Scientist: The target is a DUF3870 domain-containing protein from Eubacteriales: MEGKTHLFSGHAQLPKGIPMRDHLDRATALLEVDLERHIVVKASFITVLPHTSEFLSSIVKGYDLTQGIGPLIREIEGRAHLNSIRAFCKATEIAYEHYREYIKMLNSVDLDEAGFKSHC

The starting antibody Fv, numbered sequentially along its heavy (H:) and light (L:) chains, is: VH: EVQLVESGAEVKKPGASVKVSCKASGYTSDDYNIHWVRQAPGQRLEWMGWISMAIDLSKYSQKFQDRVTITRDTSASTAYMELSSLRSEDTAIYYCARFPNPNTKPWRGAPLWLNSYWGQGTLVTVSS VL: QSALTQPASVSGSPGQSITISCTGTSSDVEDQDLGSWFQQHPGKAPKLMLYDVSKRPSGVSSRFSGSKSGNTASLTISGLQAEDEADYYCSSRAYNNKVVFGGGTKLTVL

Modelled complex:
Amino acid sequence: MEGKTHLFSGHAQLPKGIPMRDHLDRATALLEVDLERHIVVKASFITVLPHTSEFLSSIVKGYDLTQGIGPLIREIEGRAHLNSIRAFCKATEIAYEHYREYIKMLNSVDLDEAGFKSHC
Amino acid sequence: EVQLVESGAEVKKPGASVKVSCKASGYTSDDYNIHWVRQAPGQRLEWMGWISMAIDLSKYSQKFQDRVTITRDTSASTAYMELSSLRSEDTAIYYCARFPNPNTKPWRGAPLWLNSYWGQGTLVTVSS
Amino acid sequence: QSALTQPASVSGSPGQSITISCTGTSSDVEDQDLGSWFQQHPGKAPKLMLYDVSKRPSGVSSRFSGSKSGNTASLTISGLQAEDEADYYCSSRAYNNKVVFGGGTKLTVL
């Protein structure tokens, strides 16, 4: 679909004994992806304070997913010094894996339908 | 340090296919895109396509899309470019390359994104 | 398939400055990351001289500089040396991360 984006979510358990866990059970990451350019056009994180969500989102916006998720995770860990940061990194990785699975599914559907005529 | 090492030179007949490999080394913690670029003798650089080593995605130049297939073997850190239905005009040096992506922010431990790396080139000669 | 226009050749004397232009011709340029430049000596693979318009990779002399105005990127080589004699290609990253090369410019020194 031209001009449309797709949304991928990931969730991971927050560490016990940190203040954020008193309000949320899980870290949540949402990646909105342009599937023609394979970039993150918008990212959202469910956090207690809006500043935390805005900061994490600013790191992720514009990232080119075709290069793997590792560089992004390292940037998040290097700049967001939060007790919860491993959980948000894991949530982001899970959202990325859902994106990878979707891309793989699209390729498999094309192969099954065409046998040898349709290619992506 | 990043190195891209291509397979050896090939001599082919018109109508045959050629498959050139590109093995990457020195890049152990990050994925990257591999591009294929060719250059006929005395001619300009021609971009053929790219493949992501991180996801199952490749894209091709409109000129080559009917004859080129770019694949990967991620366990071997190797990309392949196969060009079919060869003609004499396909005689060229075929390069694999990694280009900087200026839309990617500088990431900790990723200075490799700030330069290009090229294979040594693979001469493919198509003659009767 | 090139949408990037370069002059076929330019020349200069040692010590002078020269500028090579690269002009895009369509809305494809607006979705592109125009501003990479490659140097190629005969028989060798290209070498990146500039990316993101004006940034130099490690190991590239400050004699190489770049700029962009509208749809035109420019490579300037100051203090021209004999070793600068080569072919120069501009490039951009078009829609869907596809790459476009200009037609190339042969730089002759002297």
């Amino acid at each position: 679909m031209e001009g449309k984006t797709h949304l991928f979510s990931g969730h991971a358990q927050l560490p016990k004994g940190i203040p954020m866990r008193d309000h949320l059970d899980r870290a949540t990451a949402l990646l909105e992806v342009d599937l023609e350019r394979h970039i993150v056009v918008k990212a959202s994180f469910i956090t207690v304070l809006p500043h935390t969500s805005e900061f994490l989102s600013s790191i992720v916006k514009g990232y080119d997913l075709t290069q793997g998720i590792g560089p992004l995770i390292r940037e998040i860990e290097g700049r967001a010094h939060l007790n919860s940061i491993r959980a948000f990194c894991k949530a982001t990785e899970i959202a990325y894996e859902h994106y990878r699975e979707y891309i793989k599914m699209l390729n498999s559907v094309d192969l099954d339908e065409a046998g040898f005529k349709s290619h992506c | 340090e990043v190195q891209l090492v291509e397979s050896g030179a090939e001599v082919k007949k018109p109508g045959a296919s050629v498959k050139v490999s590109c093995k990457a080394s020195g890049y152990t913690s990050d994925d990257y895109n591999i591009h294929w670029v060719r250059q006929a003798p005395g001619q300009r650089l021609e971009w053929m396509g790219w493949i992501s080593m991180a996801i199952d995605l490749s894209k091709y130049s409109q000129k080559f899309q009917d004859r080129v297939t770019i694949t990967r073997d991620t366990s071997a850190s190797t990309a392949y470019m196969e060009l079919s239905s060869l003609r004499s005009e396909d005689t060229a040096i075929y390069y694999c390359a990694r280009f900087p992506n200026p839309n990617t922010k500088p990431w900790r431990g990723a200075p490799l994104w700030l330069n290009s790396y090229w294979g040594q080139g693979t001469l493919v000669t198509v003659s009767s | 398939q090139s949408a990037l226009t370069q002059p076929a050749s330019v020349s200069g004397s040692p010590g002078q400055s020269i500028t090579i232009s690269c002009t895009g011709t369509s809305s494809d340029v607006e979705d592109q990351d125009l501003g990479s430049w490659f140097q190629q000596h005969p028989g060798k693979a290209p070498k990146l001289m500039l990316y993101d318009v004006s940034k130099r990779p490690s190991g590239v002399s400050s004699r190489f500089s770049g700029s962009k105005s509208g749809n035109t990127a420019s490579l300037t080589i100051s203090g021209l040396q004999a070793e600068d004699e080569a072919d120069y290609y501009c490039s951009s990253r078009a829609y869907n991360n596809k790459v476009v090369f200009g037609g190339g410019t042969k730089l002759t020194v002297l």

All structures and binding effects here are computed predictions rather than measurements.

What does swapping H:proline 106 to glycine do?

Colleague: It ranks higher and becomes the parent. This CDR-H3 proline only grazes the target's Glu75, while glycine lies loosely beside Lys61 and Gly62. The neighbors change more: H:Trp107 gains a hydrogen bond to the backbone of Ile59, and the H:Ala110 backbone gains one to Glu75, although H:Asn101 loses contacts. Glycine's flexibility may let the loop settle better.

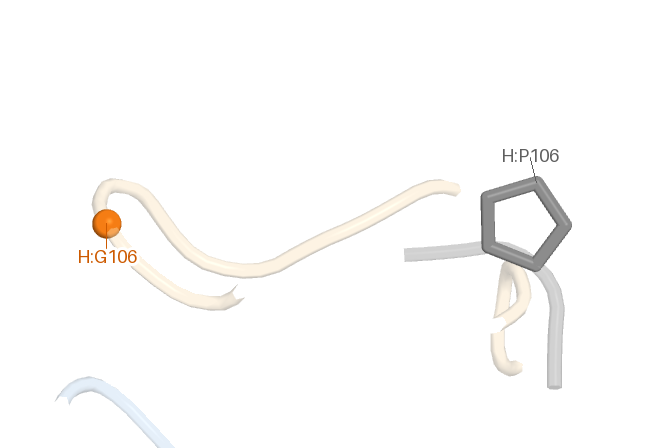
H:Pro106 to glycine, with the old side chain gray and the new residue orange; target residues, blue in close-ups, are too distant to be drawn here. The close-ups each come from a single predicted structure, whose polar contacts are dashed; some don't hold up in repeat predictions, and the text doesn't count them.

Scientist: How about H:asparagine 33 to valine, H:glycine 109 to arginine and H:tryptophan 113 to tyrosine?

Colleague: That is a predicted gain, and all three carry forward. In CDR-H1, valine rests against the target's Thr66 and Gln67, which asparagine only brushed. H:Tyr113 lies against Pro71 and hydrogen-bonds to Arg74, where tryptophan had no stable contact. H:Arg109 finds no lasting partner. The pose shifts and the two hydrogen bonds just gained disappear, so the credit is hard to divide.

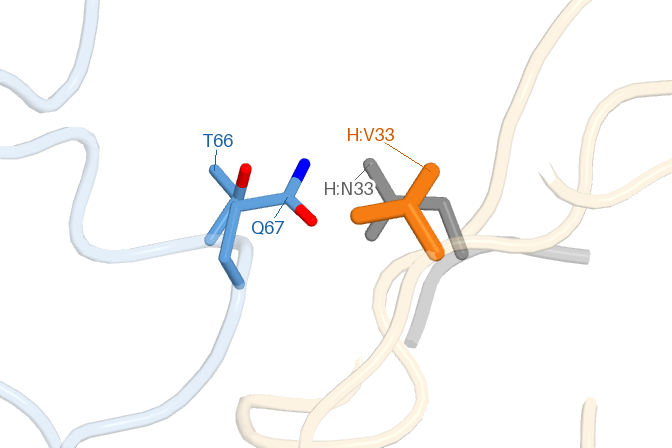
H:Asn33 to valine, beside target Thr66 and Gln67.

Scientist: And H:aspartate 31 to glutamate, H:proline 102 to isoleucine and L:asparagine 97 to glycine?

Colleague: The variant ranks far lower. Glutamate reaches the target's Arg74 for a salt bridge and keeps Pro71, but leaves Gly68. Isoleucine loses the proline's fit against Asp64 and Gln67, and glycine gives up a hydrogen bond to the Arg37 backbone. In the shifted pose, the new charge pair apparently cannot repay those losses.

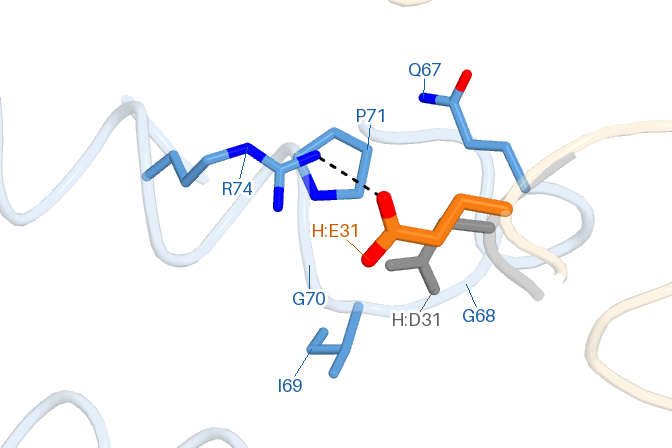
H:Asp31 to glutamate, with target Gln67 through Pro71 and Arg74.

Scientist: What happens with H:tyrosine 113 to arginine alone?

Colleague: There is a large predicted loss. Arginine keeps neither the tyrosine's contact with target Pro71 nor its bond to Arg74, and H:Asn103 comes away from Tyr63 and Asp64. A ring probably suits the proline surface better, and a positive charge may be unwelcome near Arg74.

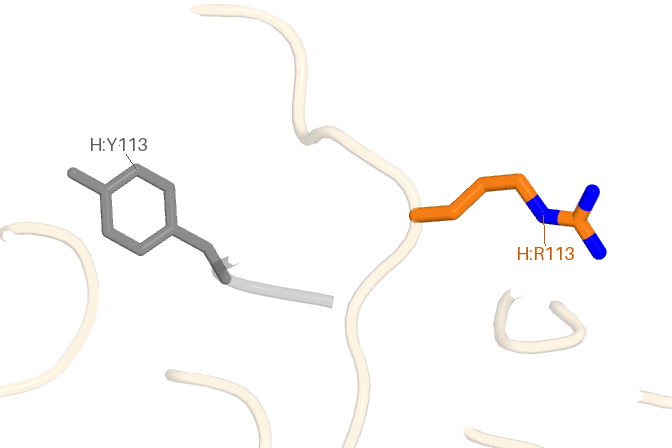
H:Tyr113 to arginine, with no target residue near enough to draw.

Scientist: Suppose H:tyrosine 113 to arginine comes with H:leucine 57 to phenylalanine and H:asparagine 101 to arginine?

Colleague: This also ranks far below the parent. In CDR-H2, phenylalanine keeps the target's His38 and adds Ile103, while H:Arg101 touches Gln67 as asparagine did. But H:Arg113 again lacks a partner, and the pose moves. Since that swap is costly alone, the other two are hard to judge.

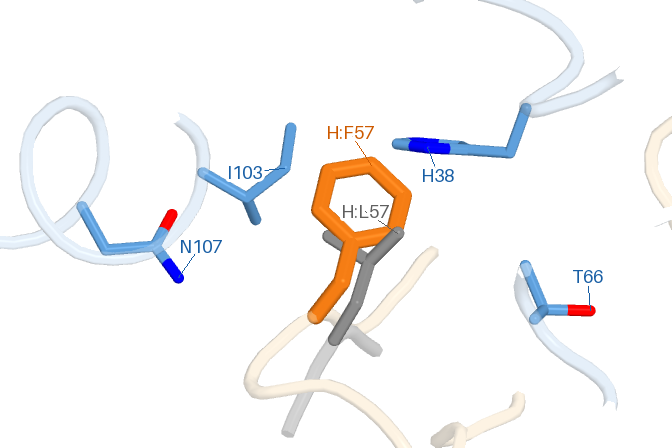
H:Leu57 to phenylalanine, among target His38, Thr66, Ile103 and Asn107.

Scientist: What about H:tryptophan 107 to leucine?

Colleague: It ranks lower. Tryptophan spans the target's Tyr63, Pro71 and Glu75, whereas the smaller leucine misses Pro71. The pose shifts, and H:Pro102 leaves Asp64 and Gln67. In this version of the loop, the broad ring seems to help seat its neighbors.

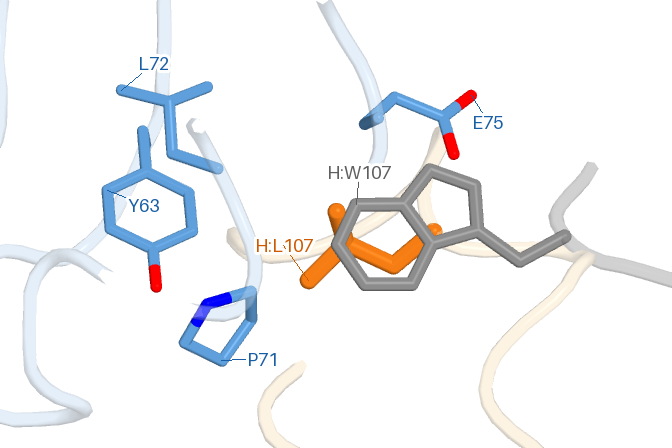
H:Trp107 to leucine, near target Tyr63, Pro71, Leu72 and Glu75.

Scientist: And H:asparagine 103 to serine?

Colleague: The prediction is a loss. Asparagine sits against the target's Tyr63 and Asp64 and hydrogen-bonds to the Asp64 backbone. Serine holds none of this, perhaps because it is too short. The bond from H:Tyr113 to Arg74 goes too.

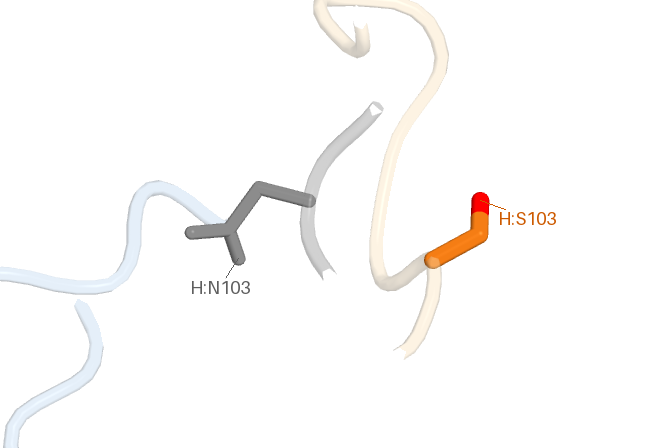
H:Asn103 to serine, with no target residue within drawing range.

Scientist: How do H:aspartate 31 to asparagine, H:proline 102 to alanine and H:tyrosine 113 to tryptophan fare?

Colleague: Together they rank much lower. Asparagine trades the target's Gly68 and Pro71 for a glancing touch on Gln67, alanine loses Asp64 and Gln67, and tryptophan loses Pro71 and Arg74. H:Asp30 pairs with Arg74 in the altered pose, but all three swapped positions have lost their hold. An aromatic ring at H:113 does not seem to be enough in itself.

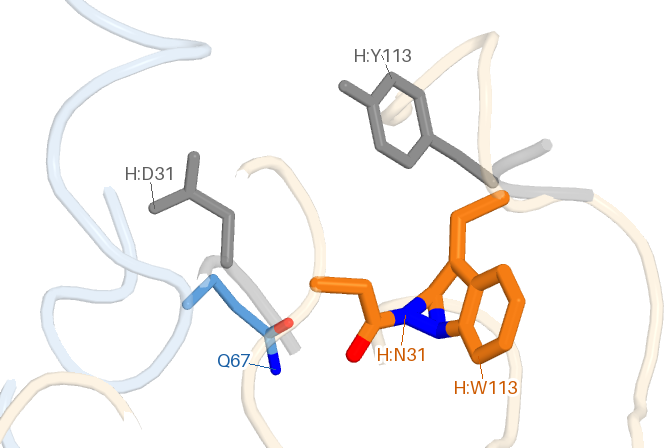
H:Asp31 to asparagine and H:Tyr113 to tryptophan, with target Gln67.

Scientist: What of H:valine 33 to isoleucine, H:isoleucine 55 to tyrosine and L:tyrosine 95 to phenylalanine?

Colleague: They bring a large predicted loss, and no reliable pose emerges. In the parent, H:Ile55 nestles among the target's Thr66, Tyr96, Tyr99 and Arg100, H:Val33 meets Thr66 and Gln67, and L:Tyr95 meets Glu36 and Arg37. Two larger side chains around Thr66 could crowd it, but there are no dependable new contacts to test that idea.

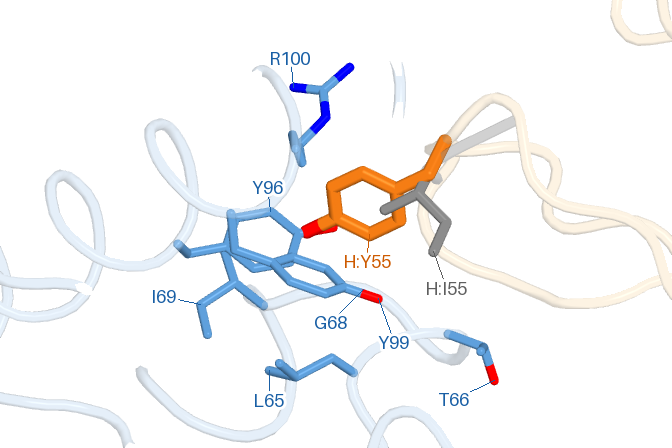
H:Ile55 to tyrosine, overlaid on the parent's pose near target Thr66, Tyr96, Tyr99 and Arg100.

Scientist: Take H:asparagine 101 to glutamate, L:arginine 93 to glutamine and L:tyrosine 95 to asparagine.

Colleague: That variant ranks lower. Glutamate still touches the target's Gln67, but in CDR-L3, neutral glutamine loses the arginine's salt bridge to Asp64. L:Asn95 only skims Arg37, where tyrosine covered both it and Glu36. Removing a positive charge and adding a negative one near Asp64 may contribute.

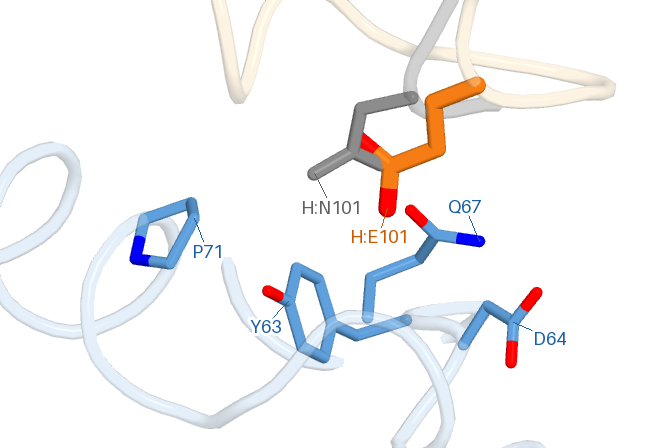
H:Asn101 to glutamate, with target Tyr63, Asp64, Gln67 and Pro71.

Scientist: What comes of H:aspartate 31 to isoleucine, H:alanine 54 to serine and H:asparagine 103 to glutamine?

Colleague: A steep drop in rank. H:Ser54 preserves the hydrogen bond to the target's Arg100, which uses the binder's backbone. Isoleucine, however, loses Gly68 and Pro71, and glutamine loses Tyr63 and Asp64 as the pose shifts. With both shorter and longer side chains losing contact at H:103, asparagine's particular shape may matter.

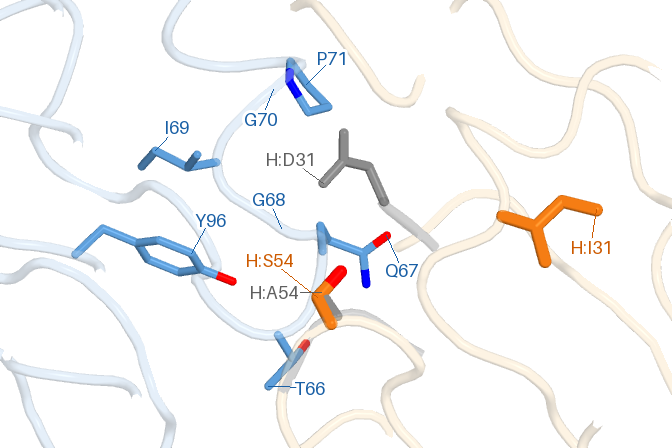
H:Ala54 to serine and H:Asp31 to isoleucine, with target Thr66 through Pro71 and Tyr96.

Scientist: And H:tyrosine 32 to leucine, H:lysine 59 to serine and L:tyrosine 95 to histidine?

Colleague: These rank far lower. The two heavy-chain residues lose only faint contacts, with the target's Thr66 and Gln67 and with His38 respectively. Histidine replaces the tyrosine's packing with a hydrogen bond to Glu36. The pose changes and H:Pro102 leaves Asp64 and Gln67, but other polar contacts form, so the contacts do not readily explain a loss this large.

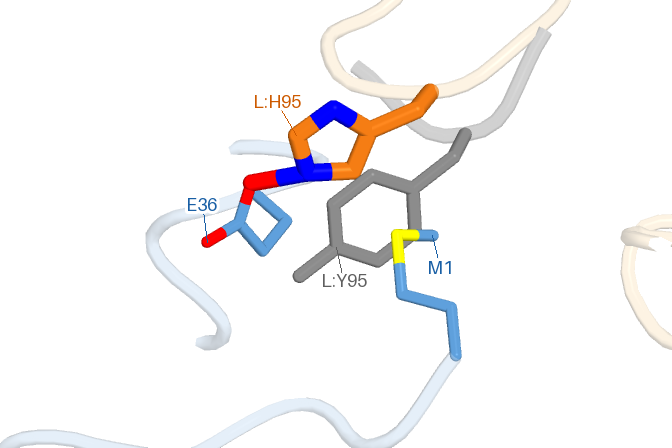
L:Tyr95 to histidine, beside target Met1 and Glu36.

Scientist: How about H:threonine 104 to lysine, H:tryptophan 107 to leucine and H:arginine 109 to phenylalanine?

Colleague: This ranks higher, and all three enter the parent. Where arginine had no stable partner, phenylalanine lies along the target's Glu75, Gly78 and Arg79, and its backbone hydrogen-bonds to Glu75. Leucine retains only Pro71, and H:104 stays out of contact. H:Asp31 and H:Tyr32 also gain hydrogen bonds to the target's backbone, though H:Asn103 lets go of Asp64. Leucine alone was a loss, so its effect depends on context or is outweighed. The new ring is a plausible contributor, but no variant isolates it.

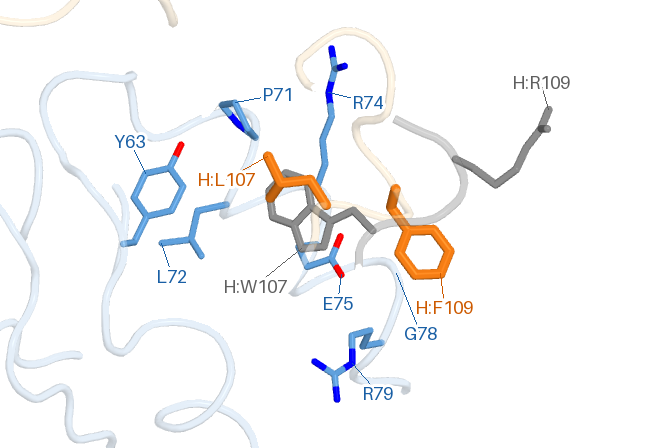
H:Trp107 to leucine and H:Arg109 to phenylalanine, near target Pro71, Glu75, Gly78 and Arg79.

Scientist: What about H:aspartate 31 to serine, H:serine 52 to proline and H:proline 102 to valine?

Colleague: The predicted loss is large. H:Ser31 keeps the target's Pro71 and bonds to the Gln67 backbone, but forfeits aspartate's bonds to the backbones of Ile69 and Gly70. H:Pro52 still touches Thr66 but has no hydroxyl to bond with its backbone. Valine loses Asp64 and Gln67. The polar network on this stretch appears to loosen.

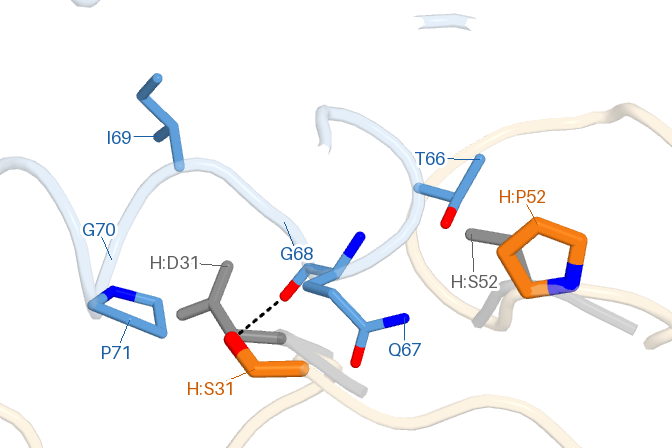
H:Asp31 to serine and H:Ser52 to proline, along target Thr66 through Pro71.

Scientist: Which design comes out best overall?

Colleague: The current parent, which ranks far above the start and has a confidently predicted interface. It carries H:Val33, H:Lys104, H:Gly106, H:Leu107, H:Phe109 and H:Tyr113: VH: EVQLVESGAEVKKPGASVKVSCKASGYTSDDYVIHWVRQAPGQRLEWMGWISMAIDLSKYSQKFQDRVTITRDTSASTAYMELSSLRSEDTAIYYCARFPNPNKKGLRFAPLYLNSYWGQGTLVTVSS VL: QSALTQPASVSGSPGQSITISCTGTSSDVEDQDLGSWFQQHPGKAPKLMLYDVSKRPSGVSSRFSGSKSGNTASLTISGLQAEDEADYYCSSRAYNNKVVFGGGTKLTVL

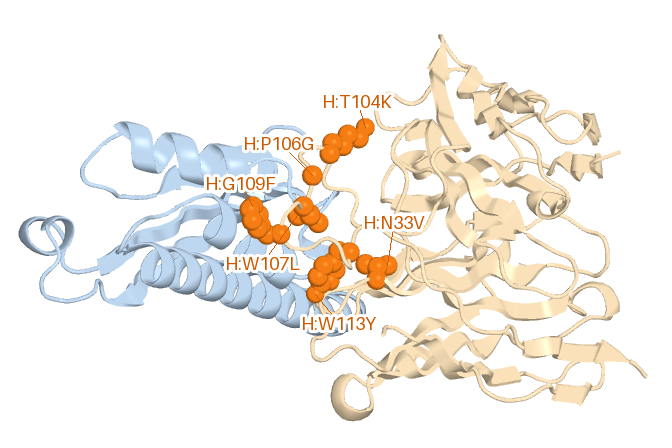
The whole final complex, with the target pale blue, the binder pale orange and the side chains that differ from the start as orange spheres.

Scientist: So what does this target want from a binder?

Colleague: The predictions favor a close fit along the target's Tyr63 to Arg79. That means small hydrogen-bonding side chains at H:Asp31 and H:Ser52 for the exposed backbone, compact H:Val33 against Thr66 and Gln67, and H:Pro102 and H:Asn103 beside Asp64 and Tyr63. Pro71 is covered by H:Tyr113 and H:Leu107, with aromatic H:Phe109 farther along the helix and flexible H:Gly106 in the loop. H:Ile55 supplies a hydrophobic contact with Tyr99 and Arg100, and the light chain adds polar contacts at Arg37 and Asp64.

The clearest things to avoid are arginine at H:113 and serine at H:103. Replacing H:Asp31 or H:Pro102, adding bulk around Thr66 and removing L:Arg93's charge also look unfavorable, though those swaps appear only in combinations. A new salt bridge to Arg74 does not ensure a predicted gain when close contacts elsewhere are lost.